Recognition of an HxlR-type helix-turn-helix protein by a helical minibinder

The target is an HTH hxlR-type domain-containing protein from Actinomycetota: MDLMQNTAGPAFLADCPTRLSTEILADKWSALVLFGLSQRPRRHGELIEAIGGISRKVLTQTLRRLQQYGLIERDAETARQVEYRLTDLGQTLIEPIEVLTSWARDHGAAVADFQEAAEAGSAGGPPRDVPEVADGAGEPTRHGSARSST

The starting binder has 67 residues: SESEYREAEEEAREAIRRGDYERAERILEFFDEEARRAEESGEEEKASFLDLIFLTLYIDLLRAKAR

Predicted starting complex, target first:
Amino acid sequence: MDLMQNTAGPAFLADCPTRLSTEILADKWSALVLFGLSQRPRRHGELIEAIGGISRKVLTQTLRRLQQYGLIERDAETARQVEYRLTDLGQTLIEPIEVLTSWARDHGAAVADFQEAAEAGSAGGPPRDVPEVADGAGEPTRHGSARSST
Amino acid sequence: SESEYREAEEEAREAIRRGDYERAERILEFFDEEARRAEESGEEEKASFLDLIFLTLYIDLLRAKAR
Repeated sequence: MDLMQNTAGPAFLADCPTRLSTEILADKWSALVLFGLSQRPRRHGELIEAIGGISRKVLTQTLRRLQQYGLIERDAETARQVEYRLTDLGQTLIEPIEVLTSWARDHGAAVADFQEAAEAGSAGGPPRDVPEVADGAGEPTRHGSARSST
Repeated sequence: SESEYREAEEEAREAIRRGDYERAERILEFFDEEARRAEESGEEEKASFLDLIFLTLYIDLLRAKAR
């Protein structure tokens, strides 16, 4: 099957939102490029400087893809200073990106705490054999049969 | 451990606040490497979580550098 024909052509604009929600939000480099351009238009070299860790190859591929989706455009009015900038459509993705990253900031520790508790206390079910103090019946006088096997 | 990631994230945010962008970038590299390692181990949820931390921190860094 020739999958490349399914991705060519501007006629796919009707499919952009579906592909964008999957591909853009799953790709940290696309999100960072869009955010950097929301601050101001930038040249390719300026984006490399702003987003440390992105290679020139990855940035070029990212810019091409975002341009194909209509999220950015090249401003070549001066042939010597090609800049990229967000389109109106590209701007609409900034808030979703910020919402997602705010969720990660606000709730990432809770997820990490849950995972730590699950690993450490994999007894899972009843947190504590709370139970019966488990250990049968008991009160402040405990004596060694504290193994809880339930 | 996940508490280790939380400590690293807080350190990166502190470094960003004080303008120590080199330190912030080193911590960002750590998250990127950890996410890649998690992907190689098949830990998809962990890798996605680490990538979100990376993205969040880098957005904070870009905001700070733009001031």

The site is largely helical, with a nonpolar center that includes target Ala31, Leu32, Phe35, Leu100 and Ala104. Around it lie the target's charged Lys28, Glu98, Arg105, Asp113 and Glu116. The binder's third helix covers the center, while its first helix reaches target Ala112 and its neighbors. All structures and binding effects described here are computed, not measured.

Each candidate is made from and compared with the parent sequence, the best design up to that point.

The Ser3→Thr/Leu62→Ala edits are predicted to compromise affinity severely. In the parent, Leu62 of the third helix rests against target Phe35 and Ala50, and its backbone hydrogen-bonds to target Gln39, whereas Ser3 makes no lasting contact. The candidate cannot be placed reliably on the target. Lost nonpolar bulk at position 62 is a plausible cause, though the two edits are not tested apart.

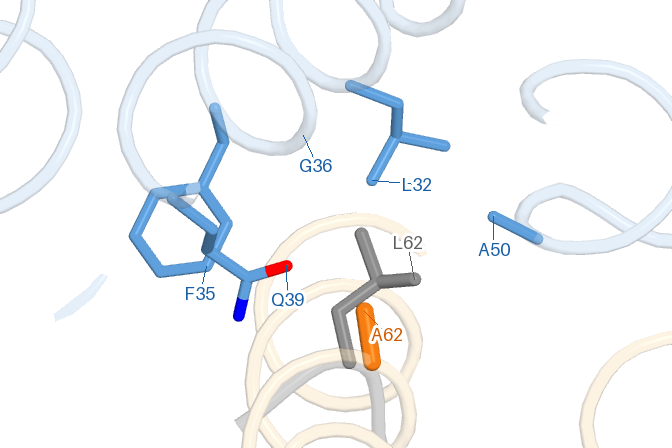
Leu62→Ala overlaid on the parent pose near target Phe35, Gln39 and Ala50, with the old side chain gray, the new one orange and target residues blue. Throughout, dashed lines are the polar contacts of just the one model drawn; the description keeps to bonds found in a majority of the models.

With Glu9→Gln/Asp51→His, the predicted affinity falls. Binder Glu9, in the first helix, only grazes target Arg105, but Asp51, in the third, forms a salt bridge with target Lys28. No dependable bound structure emerges. Histidine is mostly neutral and would be expected to give up that charge pairing.

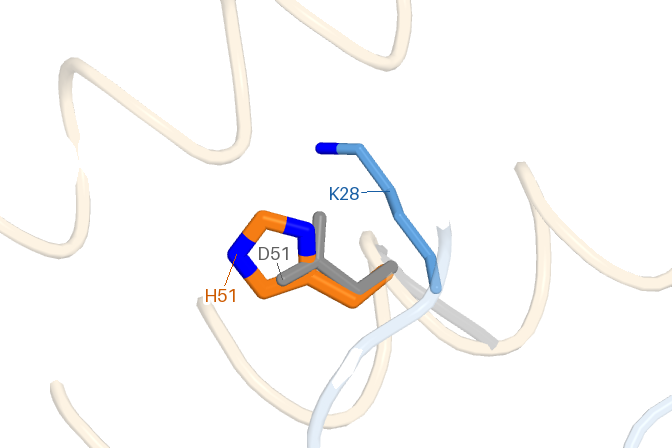
Asp51→His overlaid on the parent pose beside target Lys28.

The modelled interaction between the target and the Glu2→Asn candidate benefits. At the start of the first helix, both residues lie against target Ala112 and Glu116, but asparagine adds a hydrogen bond to the Ala112 backbone. Removing a negative charge beside Glu116 may also help. This candidate becomes the parent sequence.

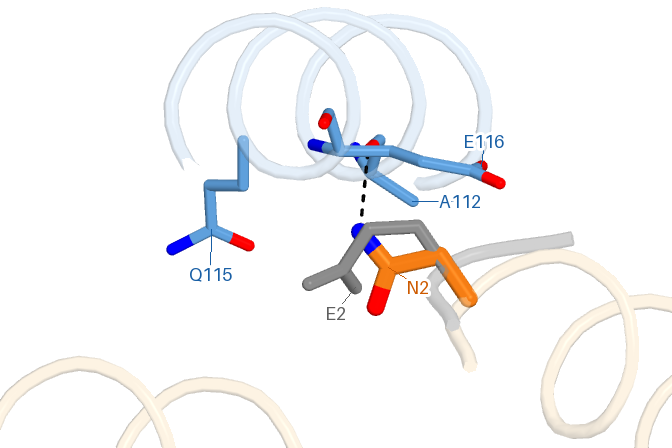
Glu2→Asn with target Ala112, Gln115 and Glu116.

The Leu55→Phe/Ile59→Leu edits greatly weaken computed affinity. Both positions lie midway along the third helix, where the parent's Leu55 meets target Ala31, Leu32 and Thr101, and its Ile59 meets target Phe35 and Thr101. The replacements are still nonpolar, yet the candidate has no reliable placement, suggesting that shape matters here as well as hydrophobicity.

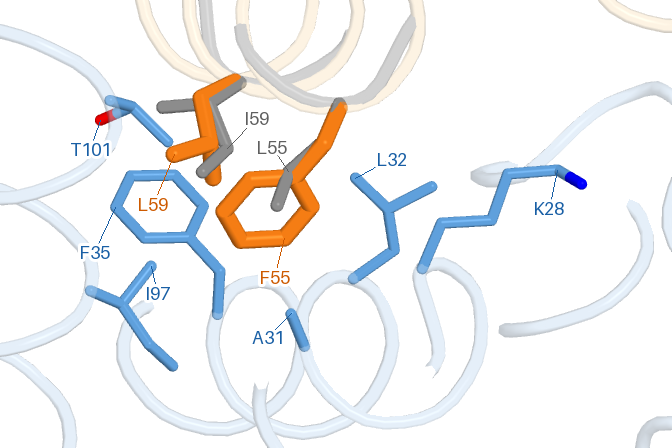
Leu55→Phe/Ile59→Leu overlaid on the parent pose among target Ala31, Leu32, Phe35 and Thr101.

With Phe49→Tyr/Asp51→Met, predicted affinity falls sharply. The parent's Phe49, in the third helix, leans on target Val111 and Ala112. Tyrosine adds a hydroxyl to that ring, and methionine removes the charge that pairs binder position 51 with target Lys28. Either could contribute, and the candidate's bound arrangement is too uncertain to show new contacts.

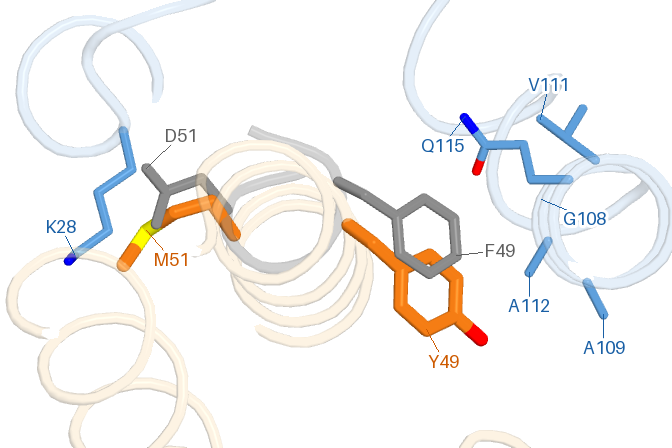
Phe49→Tyr/Asp51→Met with target Lys28, Val111 and Ala112.

The computed interaction between the target and the Phe54→His candidate suffers. From the third helix, Phe54 touches target Lys28, Trp29 and Leu32. Histidine keeps Lys28 and Trp29 but loses Leu32, so the smaller, more polar ring appears to cover this nonpolar patch less well.

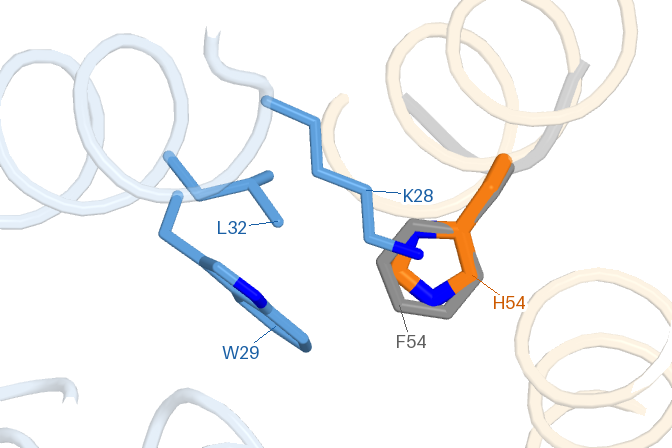
Phe54→His with target Lys28, Trp29 and Leu32.

The Phe54→Tyr/Leu62→Val edits are predicted to compromise affinity heavily. Tyrosine puts a hydroxyl on the ring that faces target Trp29 and Leu32, while valine shortens the side chain that reaches target Phe35 and Ala50. Valine also suits helices less well than leucine. Without a trustworthy model of the complex, these explanations remain conjecture.

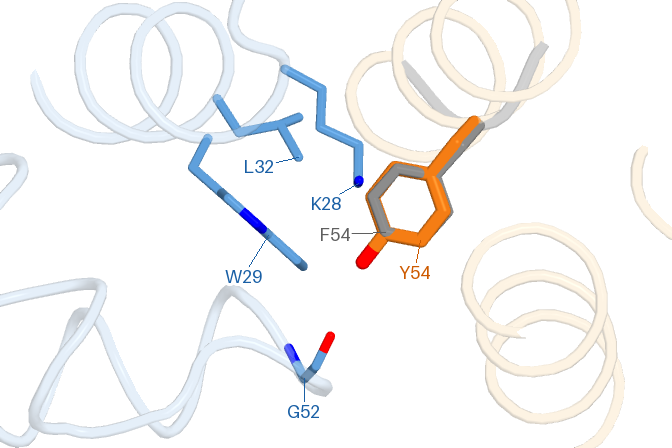
Phe54→Tyr overlaid on the parent pose near target Lys28, Trp29, Leu32 and Gly52.

With Asp32→Glu/Phe49→Glu, modelled affinity drops steeply. Binder Asp32, in the second helix, forms a salt bridge with target Lys28, whereas the longer glutamate lies against target Trp29 instead. At binder position 49, glutamate leaves target Val111 and Ala112 and merely brushes Gln115. Either edit may be responsible, but position 32 shows that keeping a charge need not keep its salt bridge.

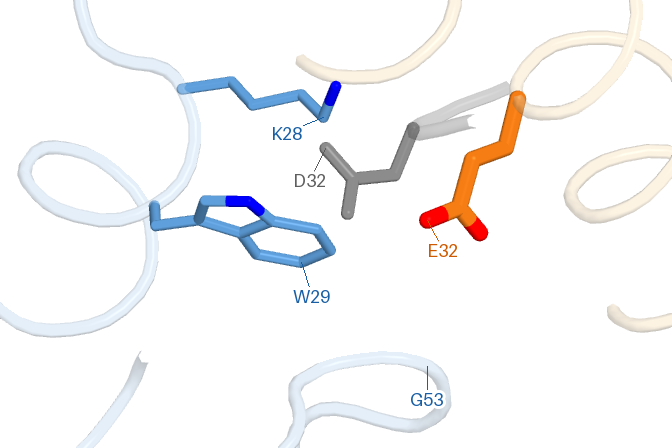
Asp32→Glu with target Lys28, Trp29 and Gly53.

The predicted interaction with the Arg13→Leu/Ile59→Thr candidate suffers. Arg13, in the first helix, sits against the like-charged target Arg105, and leucine makes no stable contact in its place. Binder Thr59 retains target Phe35 but loses Thr101, while binder Leu52 picks up target Leu100. Any relief of repulsion seems to be outweighed by the lost packing.

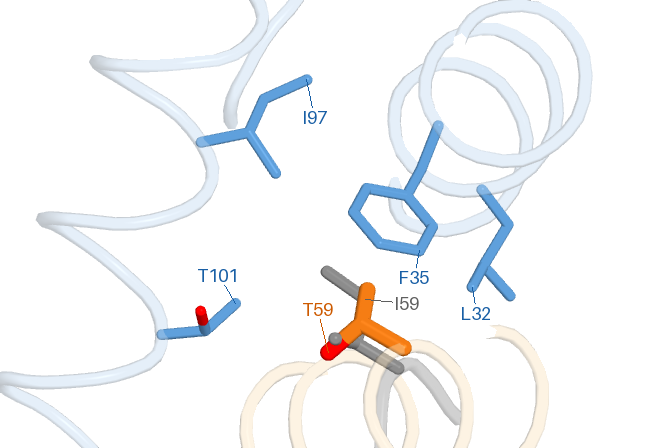
Ile59→Thr with target Leu32, Phe35, Ile97 and Thr101.

The Arg6→His/Asp60→Asn edits cause a large loss of predicted affinity. In the parent, Arg6 of the first helix forms salt bridges with target Asp113 and Glu116, and Asp60 of the third lightly touches target Arg105. Neither replacement holds a contact. The binder shifts and its Asn2 no longer rests on target Glu116, consistent with the loss of an electrostatic anchor.

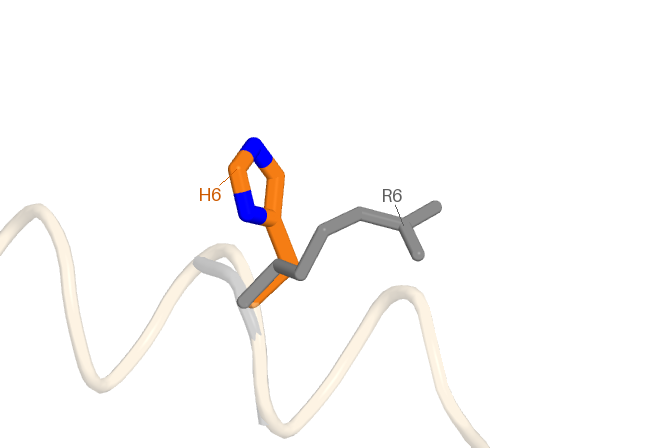
Arg6→His with the parent overlaid on the candidate's pose and no target residue near enough to draw.

With Phe49→Ser/Ala66→Asn, the binder's predicted affinity rises. Serine gives up the contacts with target Val111 and Ala112. At the end of the third helix, Asn66 settles against target Gln39, which alanine scarcely reaches. An amide may suit this polar edge, although the gain cannot be assigned to one edit. Both pass into the parent sequence alongside Asn2.

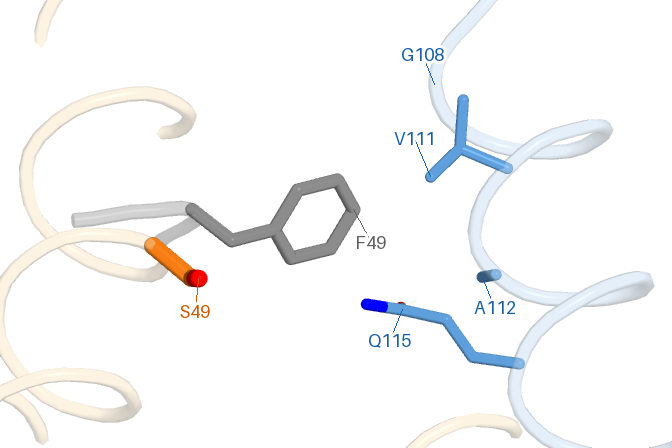
Phe49→Ser with target Gly108, Val111, Ala112 and Gln115.

The modelled interaction between the target and the Leu52→Met/Tyr58→Gly candidate benefits. In the third helix, Met52 keeps leucine's contact with target Ala104 and extends to Leu100. Binder Tyr58 lies on target Leu32, Ile51 and Gly52 and hydrogen-bonds to the target backbone at Ala50 and Gly52, whereas glycine only skims Leu32.

The binder also moves. Its Thr56 reaches target Arg105, its Leu62 reaches target Gly36, and its Lys65 hydrogen-bonds to the backbone of target Glu49, though its Arg6 loses the bridge to target Glu116. Removing the large ring may let the helix seat better as a whole. Both edits are carried forward.

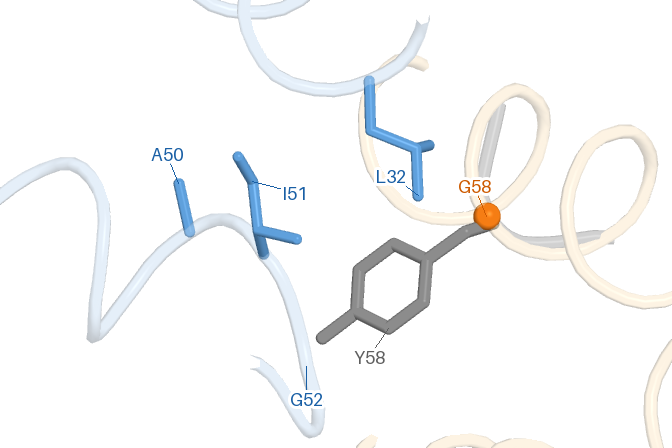
Tyr58→Gly with target Leu32, Ala50, Ile51 and Gly52.

The Gly58→Ala edit compromises predicted affinity. Alanine makes fuller contact with target Leu32, but binder Leu62 parts from target Gly36. Since alanine normally stabilizes a helix better than glycine, the result suggests that even a methyl group hinders close approach in this arrangement.

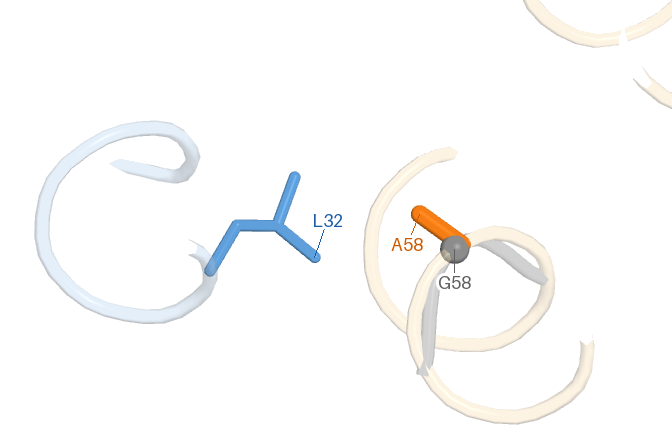
Gly58→Ala beside target Leu32, with the parent overlaid on the candidate's pose.

With Arg6→Leu/Asn66→Trp, computed affinity falls far below the parent's. Binder Leu6 touches target Ala109 but cannot form the salt bridge to Asp113. Tryptophan spreads over target Phe35, Gly36, Gln39 and Arg42, forfeiting asparagine's hydrogen bond to target Arg40. The binder shifts, its Thr56 leaves target Arg105, and its Leu62 loses target Gly36 and the hydrogen bond to Gln39. The new packing apparently does not repay these losses.

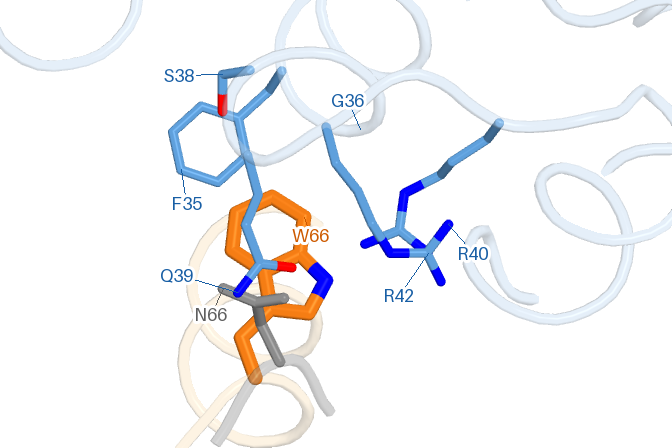
Asn66→Trp with target Phe35, Gly36, Gln39, Arg40 and Arg42.

The predicted interaction with the Ile59→Met/Lys65→Tyr candidate suffers greatly. Methionine keeps target Phe35 but exchanges Leu32 for Ile97, Glu98 and Thr101. Near the end of the third helix, tyrosine rests on target Ala50 without lysine's hydrogen bonds to the backbone of target Glu49 and Ala50. The binder moves, and its Arg63 loses a salt bridge with target Glu98. The missing polar links may explain the decline.

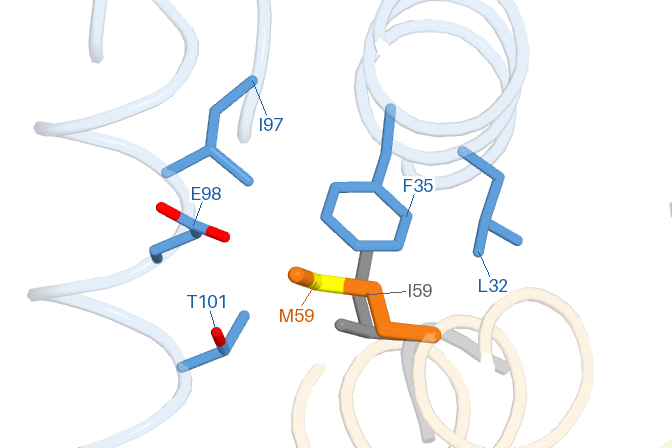
Ile59→Met with target Leu32, Phe35, Ile97, Glu98 and Thr101.

The Asp51→Arg edit severely compromises computed affinity. The salt bridge with target Lys28 disappears, the binder shifts, and arginine makes only glancing contact with target Ala26. A positive charge is probably unwelcome beside the lysine. This single edit supports the need for an acid here, which the histidine and methionine candidates could only suggest.

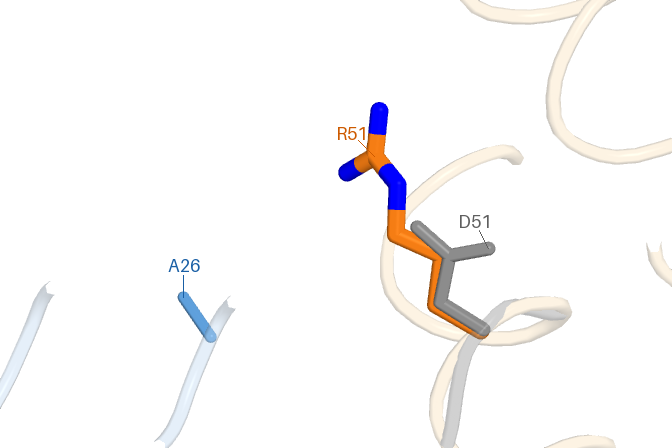
Asp51→Arg near target Ala26, with the parent overlaid on the candidate's pose.

With Arg6→Lys/Leu55→Phe, predicted affinity falls sharply. Lysine preserves the salt bridge to target Asp113 and adds contact with Ala109. Phenylalanine keeps target Ala31 and Thr101 but trades Leu32 for Ile97 and Leu100, and binder Thr56 loses target Arg105. Both candidates carrying Phe55 fare poorly, which points to excess bulk, though neither isolates that edit.

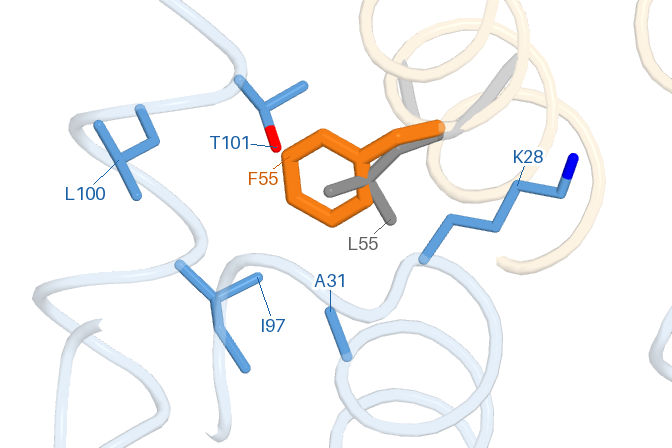
Leu55→Phe among target Ala31, Ile97, Leu100 and Thr101, with the parent overlaid on the candidate's pose.

The best design carries Glu2→Asn/Phe49→Ser/Leu52→Met/Tyr58→Gly/Ala66→Asn. It is predicted to bind far better than the starting binder, and its interface is modelled with confidence.

Its sequence is: SNSEYREAEEEAREAIRRGDYERAERILEFFDEEARRAEESGEEEKASSLDMIFLTLGIDLLRAKNR

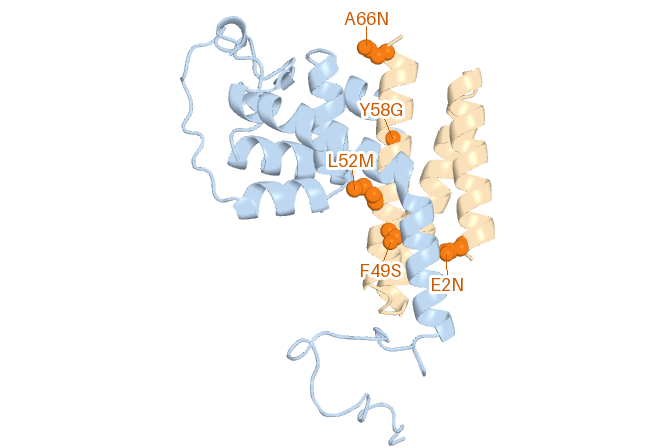
The whole final complex, with the target pale blue, the binder pale orange and side chains that differ from the start as orange spheres.

The predictions favor a binder whose third helix presents a closely fitted nonpolar face. Binder Phe54, Leu55, Ile59 and Leu62 all meet target Leu32, and the latter two also cover target Phe35. Methionine at binder position 52 reaches target Leu100 and Ala104, while glycine at 58 appears to leave room for close approach.

Around this core, they favor matched charges: binder Asp32 and Asp51 with target Lys28, binder Arg6 with target Asp113, binder Asp60 with target Arg105, and binder Arg63 with target Glu98. At the edges, hydrogen-bonding side chains suit the site, with binder Asn2 and Lys65 engaging the target backbone and binder Asn66 engaging target Arg40. Binder position 49 needs no aromatic ring.

Single edits give the clearest guidance, favoring asparagine over glutamate at binder position 2 and arguing against a positive charge at 51, histidine at 54 and alanine in place of glycine at 58. More tentatively, the paired edits argue against enlarging Leu55, replacing Ile59, shortening Leu62 or exchanging the polar contacts at the rim for bulky aromatic packing.